The binder covers a largely hydrophobic surface of a Streptomyces cobalamin-dependent protein, where an exposed strand and its adjoining loops lie between helices.

Target sequence, possibly a single domain: MKILLSGTASDSHTWNLVYLGLFLEERGHDIVALGPCVSPRLLTAACRRHAPDAVVLSSVNGHGYRDALAAVRALRAEPGLGALPVAVGGKLGTA

Starting design, a 92-residue minibinder: SPKPLKLKITRVDRDEDVNVLRIEIEDENGDDWPPFVIEYSREPGGPPKFLVILKADDITEEEAKEQIRKVLEENGIDAEGAEIIVLLIPEN

Folding the sequences together gives this model.
């Protein structure tokens, strides 16, 4: 699949993105890597430009779900992008 | 032969404003690396969609999809007719 891989708006970490990108490429996926600190506006613009099959967001700073909701809200509002599947992951921390 | 995935759902939250279902899945043997959050998107007239990222070796994408569907249904999450996309990454 063509996967757009991105960090979240408030997260500057990059090691998680490099890790995921390498393994997903090893599985034969085509990765469009956006790097860290990606706003919902930049994410939607990249999705329009690259036309991915799926979006993978990764965050390790503890705010990943909130940032992902903002990103998903923007994608759902953009014509032609509303059906893109999105996953959010990383070490989210649990009790 | 392939070992069955030992998955359990540890968290389910729904956000109605963006039609998102947050599902956390982890390996029953520990919390090494929980599966990524599954996003469920329901469009008018469309089937639900799940995107799942798993650490697993010795399993095909199709085998993993069937096991994920079973786990979702066993936990009361309607996955009938759902599009399930699995992204596998190696355990080591």
């Amino acid at each position: 699949m063509k996967i757009l891989l991105s960090g979240t708006a408030s997260d500057s970490h990059t090691w998680n993105l490099v890790y995921l990108g390498l393994f997903l490429e090893e599985r034969g996926h085509d990765i469009v890597a956006l790097g860290p600190c990606v706003s919902p506006r930049l994410l939607t613009a990249a999705c329009r430009r690259h036309a991915p099959d799926a979006v993978v967001l990764s965050s390790v700073n503890g705010h990943g779900y909130r940032d992902a909701l903002a990103a998903v809200r923007a994608l759902r509002a953009e014509p032609g992008l509303g059906a893109l599947p999105v996953a959010v992951g990383g070490k989210l921390g649990t009790a | 032969s392939p070992k069955p995935l030992k998955l359990k759902i540890t968290r389910v939250d729904r956000d109605e404003d963006v039609n998102v279902l947050r599902i956390e899945i982890e390996d029953e043997n520990g919390d090494d690396w929980p599966p990524f959050v599954i996003e469920y998107s329901r469009e008018p007239g469309g089937p639900p969609k799940f995107l799942v990222i798993l650490k697993a070796d010795d399993i095909t994408e199709e085998e993993a999809k069937e096991q994920i569907r079973k786990v979702l249904e066993e936990n009361g999450i309607d996955a009938e007719g759902a599009e399930i996309i699995v992204l596998l990454i190696p355990e080591n």

All structures and changes in binding described here come from computer prediction, with no laboratory measurement. Each mutant is made from the running best, initially the starting design, and every substitution is in the binder.

Problem: How do Lys49→Arg in strand 4 and Ile89→Val in strand 5 fare?

Solution: They give a predicted loss. Arg49 keeps lysine's hydrogen bond to the backbone of target Ala83 and adds contact with target Pro85. The smaller Val89 still meets target Phe23 but trades target Leu24 for Tyr19. Reduced hydrophobic bulk may matter, although neither substitution is tested alone.

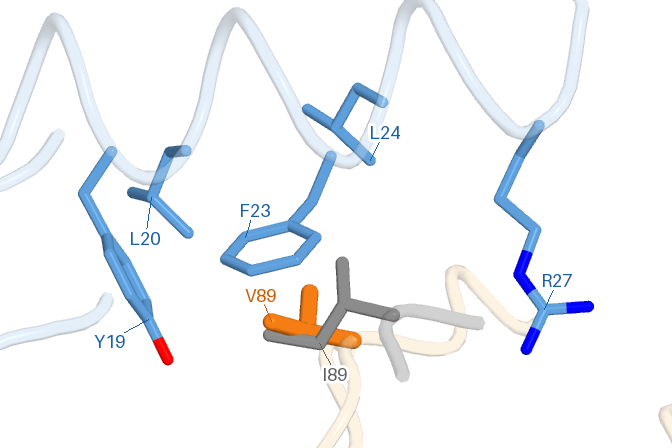
Ile89→Val near target Tyr19, Phe23 and Leu24, with the old side chain gray, the new one orange and target residues blue. The close-ups each come from a single predicted structure, whose polar contacts are dashed; a bond that most other predictions lack is treated as absent in the text.

Problem: What follows from Glu24→Asp in strand 2 and Leu87→Ala in strand 5?

Solution: The mutant ranks far worse and cannot be placed reliably on the target. Glu24 only grazes target Leu92, whereas Leu87 nestles against target Ile3 and Leu24. Losing that hydrophobic fit is the likelier cause.

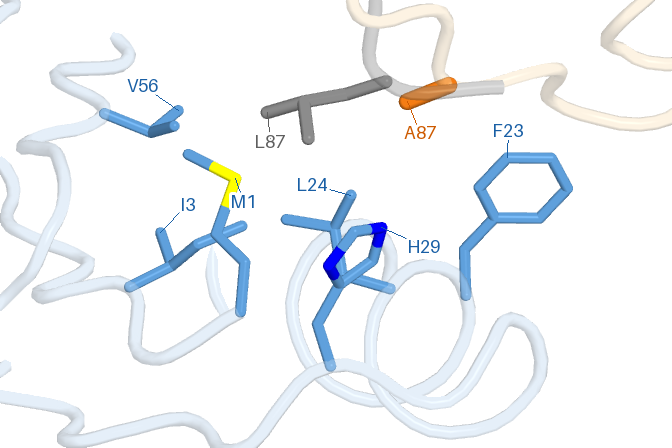
Leu87→Ala with target Ile3, Leu24 and His29.

Problem: What happens with Val18→Asp in strand 2, plus Val37→Tyr and Glu39→Trp in strand 3?

Solution: Together they are predicted to impair binding. Asp18 gives up valine's contacts with target Leu69 and Arg73. Tyr37 keeps the backbone hydrogen bond to target Val88 but shifts its packing to target Leu92. Trp39 exchanges a salt bridge with target Arg76 for broad nonpolar contact and a backbone bond to target Val86, apparently too little compensation.

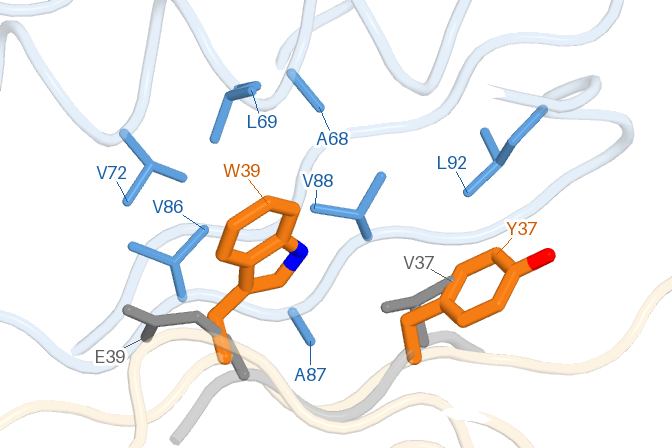
Glu39→Trp and Val37→Tyr with target Val72, Val86, Val88 and Leu92.

Problem: What does Ile85→Pro do in strand 5?

Solution: It is computed to be unfavorable. Isoleucine touches target Met1 and Pro85, while proline retains only Met1. Proline also lacks a backbone NH and may disturb the strand.

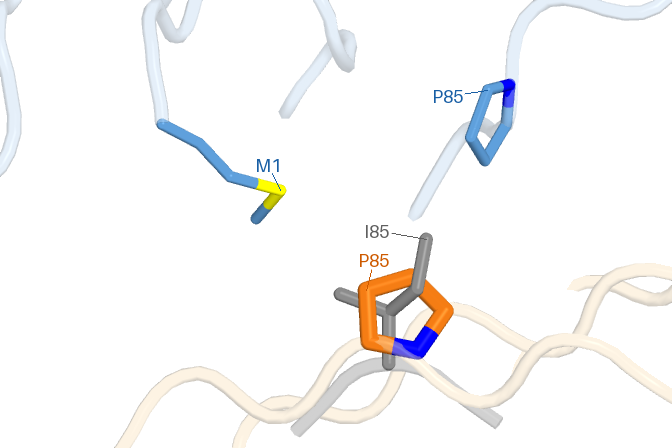
Ile85→Pro beside target Met1 and Pro85.

Problem: How does a mutant with Arg22→Ile in strand 2 and Val37→Phe compare?

Solution: It ranks about the same and is not kept. Isoleucine, like arginine, rests against target Tyr65. Phe37 adds target Leu92 to its Val88 contact but loses the backbone hydrogen bond, so gains and losses may cancel.

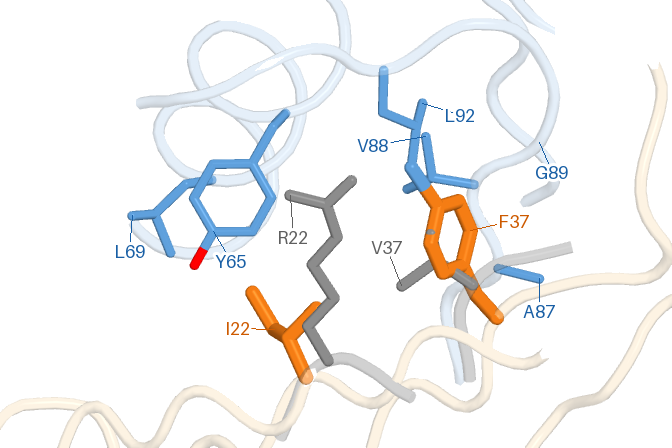
Val37→Phe and Arg22→Ile with target Tyr65, Val88 and Leu92.

Problem: What is the effect of Phe36→Met in strand 3?

Solution: Predicted binding is essentially unchanged, and the running best stands. Flexible, nonpolar methionine preserves the contact with target Val88 and also reaches target Tyr65, while binder Asp15 leaves target Leu69.

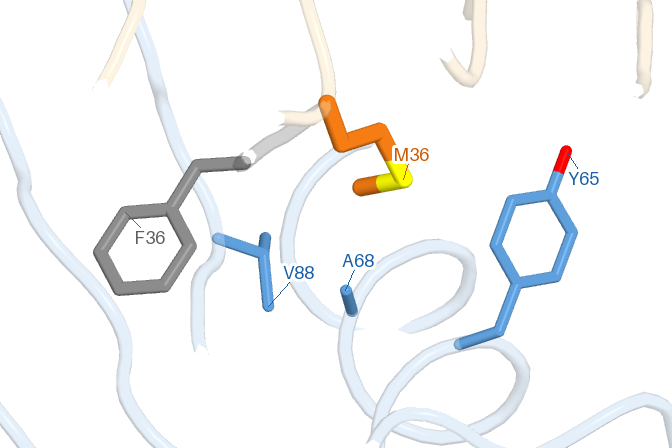
Phe36→Met near target Tyr65 and Val88, with the old binder laid onto the new pose.

Problem: How do the loop substitutions Trp33→Ser and Pro90→Met fare?

Solution: They are computed to be neutral and are set aside. Ser33 loses tryptophan's contact with target Gly90, and Met90 only brushes target Phe23, against which proline sits. Neither original contact seems essential here.

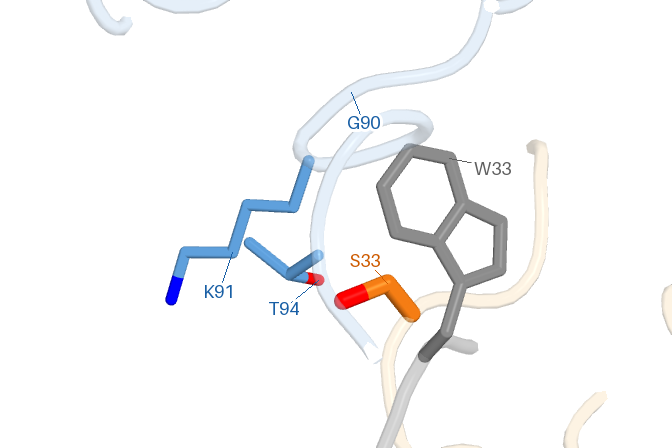
Trp33→Ser with target Gly90, Lys91 and Thr94.

Problem: What comes of Val20→Met, Glu39→His and Ile53→Leu, in strands 2, 3 and 4?

Solution: A predicted gain makes this mutant the running best. Met20 keeps valine's contacts with target Leu69 and Val72 and extends along that helix to Tyr65 and Ala68. His39 loses the salt bridge to target Arg76, and position 53 moves from target Val56 and Ala87 to Leu20. Binder Arg11 and Asp13 also engage target Tyr65. Fuller coverage of the helix plausibly helps, but no substitution can be credited alone.

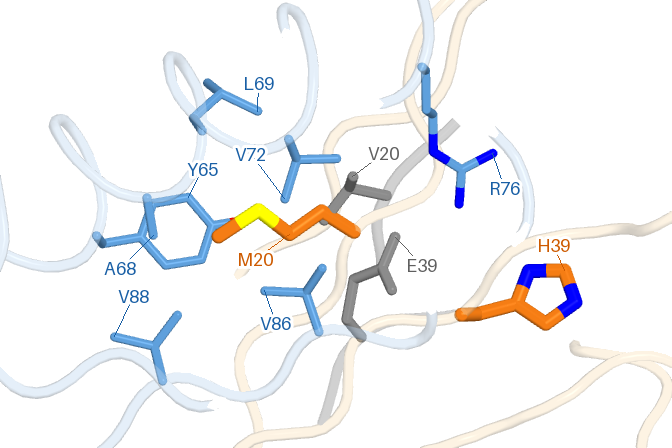
Val20→Met and Glu39→His with target Tyr65, Ala68, Leu69 and Arg76.

Problem: What does Asp15→Tyr do in strand 1?

Solution: It yields a poorer predicted binder. In the running best, Asp15 forms a salt bridge with target Arg73. Tyrosine instead touches target Leu69 and hydrogen-bonds to target Tyr65, which loses its contacts with binder Arg11 and Asp13. That displacement may be the cost, even though binder Asp17 takes over the salt bridge.

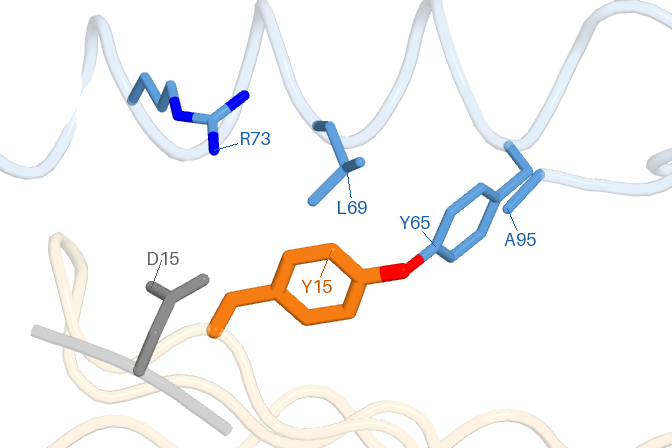
Asp15→Tyr near target Tyr65, Leu69 and Arg73, with the old binder laid onto the new pose.

Problem: How does the design respond to Ile38→Val and Tyr40→Pro in strand 3?

Solution: It ranks worse. Position 38 loses its faint contact with the target's exposed strand. Tyr40 lies against target Arg76, Leu84 and Pro85, whereas proline scarcely reaches Arg76 and may distort the binder strand.

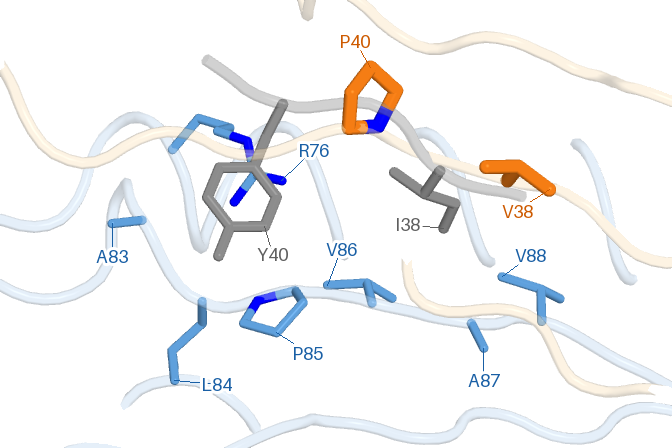
Tyr40→Pro and Ile38→Val with target Arg76, Pro85 and Val86.

Problem: What results from combining Arg22→Tyr, Trp33→His and Leu87→Asp?

Solution: The predicted loss is large, and no dependable model of the complex emerges. In the running best, Arg22 meets target Tyr65, Gly93 and Ala95, while Trp33 meets target Asn16, Leu20 and Gly90. Aspartate at 87 would put a charge against target Ile3 and Leu24. It is the leading suspect, since earlier changes at 22 and 33 are tolerated.

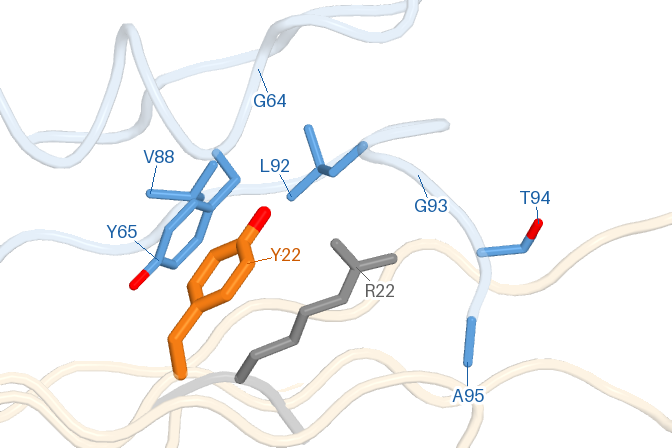
Arg22→Tyr with target Tyr65, Gly93 and Ala95.

Problem: How do Asp13→Tyr in strand 1, Leu88→Trp in strand 5 and Pro90→Met fare?

Solution: They are computed to be strongly unfavorable. Tyr13 loses aspartate's hydrogen bond to target Tyr65 and its contact with target Leu69. Trp88 leans more fully on target Arg27, while Met90 drops a backbone hydrogen bond to target Tyr19. Because Pro90→Met also appears in a neutral mutant, disruption around Tyr65 is a reasonable, unproven explanation.

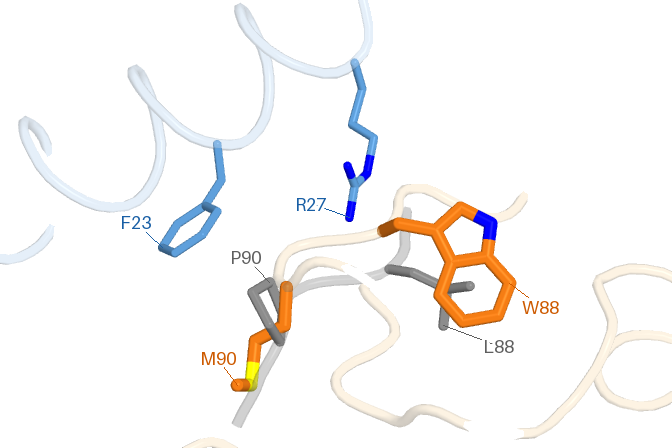
Pro90→Met and Leu88→Trp beside target Phe23 and Arg27.

Problem: What is the effect of Phe36→Ile?

Solution: It is predicted to impair binding. Phenylalanine now touches target Leu92, but isoleucine finds no lasting partner, and binder Arg22 loses target Ala95. Given the earlier tolerance of methionine, this position may need more reach than isoleucine offers.

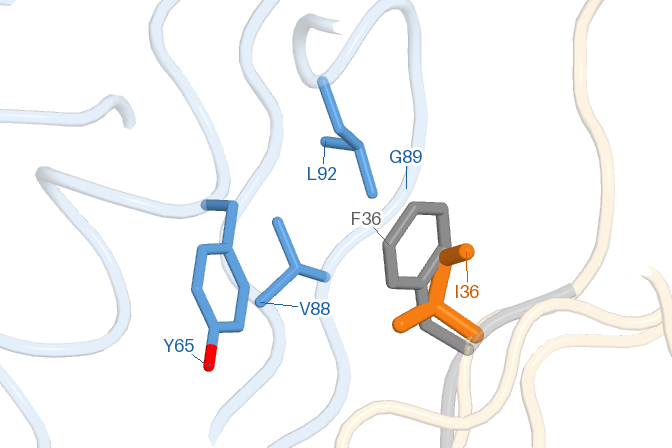
Phe36→Ile with target Tyr65, Val88 and Leu92.

Problem: What follows from Asn19→Leu in strand 2 and Pro35→Trp in a loop?

Solution: The mutant is a better predicted binder and becomes the running best. Leu19 loses asparagine's marginal contact with target Arg76. Where proline has no consistent partner, Trp35 lies against target Leu20, Gly89 and Gly90. Glycines leave backbone accessible to a flat ring, which may explain the result, though the two substitutions are not separated.

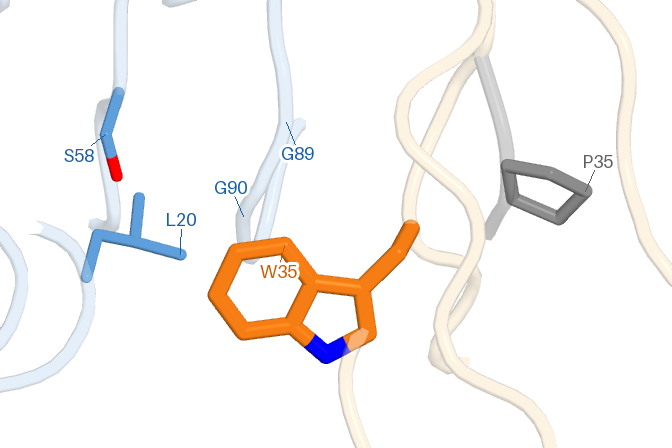
Pro35→Trp near target Leu20, Gly89 and Gly90, with the old binder laid onto the new pose.

Problem: How does Ile89→Leu compare?

Solution: It ranks roughly level, so isoleucine stays. Leucine retains target Leu20 but not target Tyr19 or Phe23. The contacts do not explain why this costs so little.

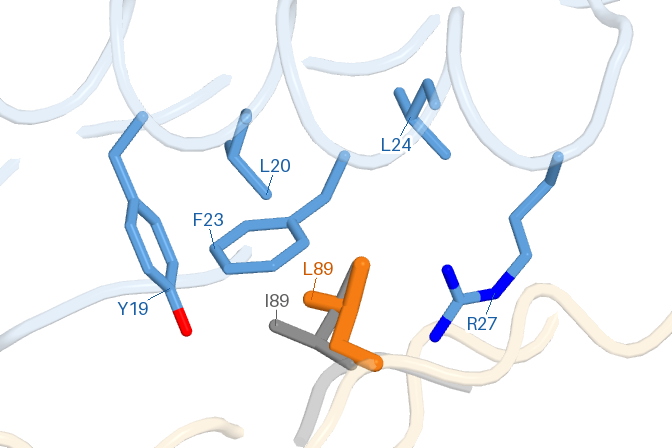
Ile89→Leu with target Tyr19, Leu20 and Phe23.

Problem: What happens with Tyr40→Val and Pro90→Leu?

Solution: Predicted binding hardly moves, and neither is kept. Val40 sheds tyrosine's contacts with target Arg76 and the Gly82–Pro85 loop, and Leu90 loosens from target Tyr19 and Phe23. Binder Val37 gains a backbone hydrogen bond to target Val88, perhaps compensating. Unlike proline, valine suits a strand.

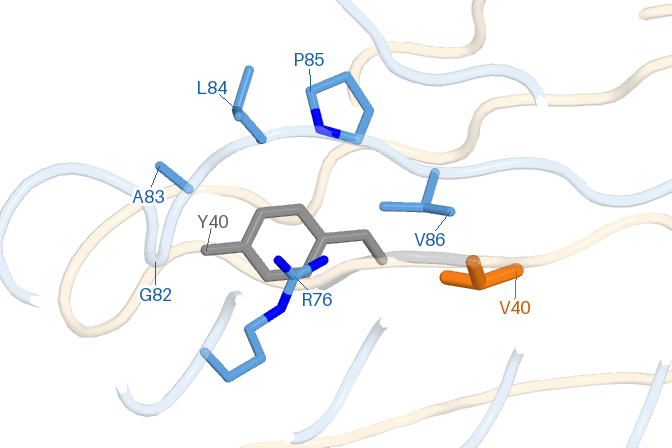
Tyr40→Val with target Arg76, Ala83 and Pro85.

Problem: What does Pro4→Glu do in the loop near the binder's N terminus?

Solution: It is computed to be favorable and joins the running best. Neither residue makes steady contact with the target, so no direct interaction explains this. Elsewhere, binder Val37 gains packing against target Tyr65 and Val88 and a backbone bond to the latter, while binder Phe36 and Ile38 lose contacts.

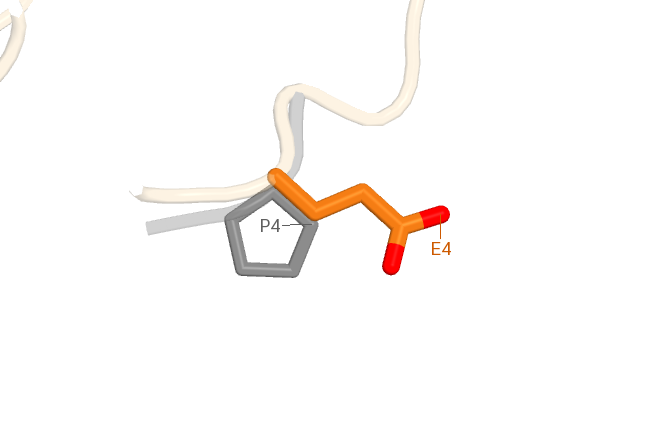
Pro4→Glu, with no target residue close enough to draw.

Problem: How do Val18→Trp and Arg22→Glu fare in strand 2?

Solution: The pair ranks worse. Trp18 keeps valine's contacts with target Val72, Arg73 and Arg76 and adds Leu69. Glu22 stays against target Tyr65 but loses target Ala95 and the hydrogen bonds to the backbone of target Gly93 and Thr94. Glutamate cannot donate such bonds as arginine does, which may outweigh the extra packing.

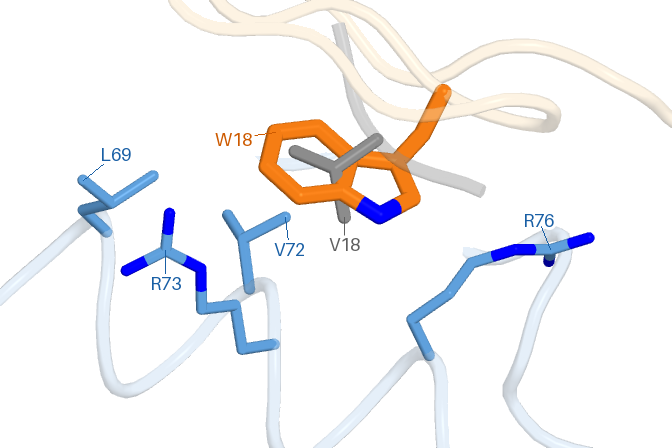
Val18→Trp with target Leu69, Val72, Arg73 and Arg76.

The overall best carries Pro4→Glu, Asn19→Leu, Val20→Met, Pro35→Trp, Glu39→His and Ile53→Leu. It ranks far better than the start, and its interface is predicted with confidence.

Final sequence: SPKELKLKITRVDRDEDVLMLRIEIEDENGDDWPWFVIHYSREPGGPPKFLVLLKADDITEEEAKEQIRKVLEENGIDAEGAEIIVLLIPEN

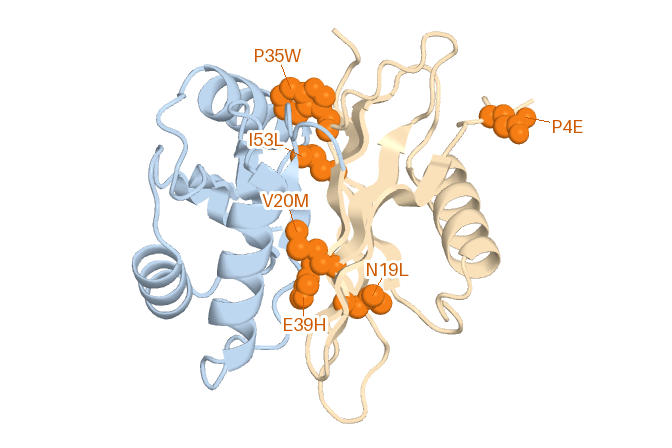
The whole final complex, with the target pale blue, the binder pale orange and side chains that differ from the start as orange spheres.

The predictions favor a binder that pairs its backbone with target Val86 and Val88, here through His39 and Val37, and covers the helices on both sides. On one side, they favor nonpolar residues at binder 18 and 20 along the target's Tyr65–Arg76 helix. Polar partners frame these: Asp13 for target Tyr65, Asp15 for target Arg73 and Arg22 for the backbone of target Gly93 and Thr94. On the other side, they favor leucine at binder 87 against target Ile3 and Leu24, isoleucine or leucine at 89, and probably a large aromatic ring at 35.

They disfavor proline at binder strand positions 40 and 85, isoleucine at 36 and tyrosine at 15. Judging from combined substitutions, they also argue against tyrosine at 13, acidic residues at 18 or 22 and, above all, a small or charged side chain at 87.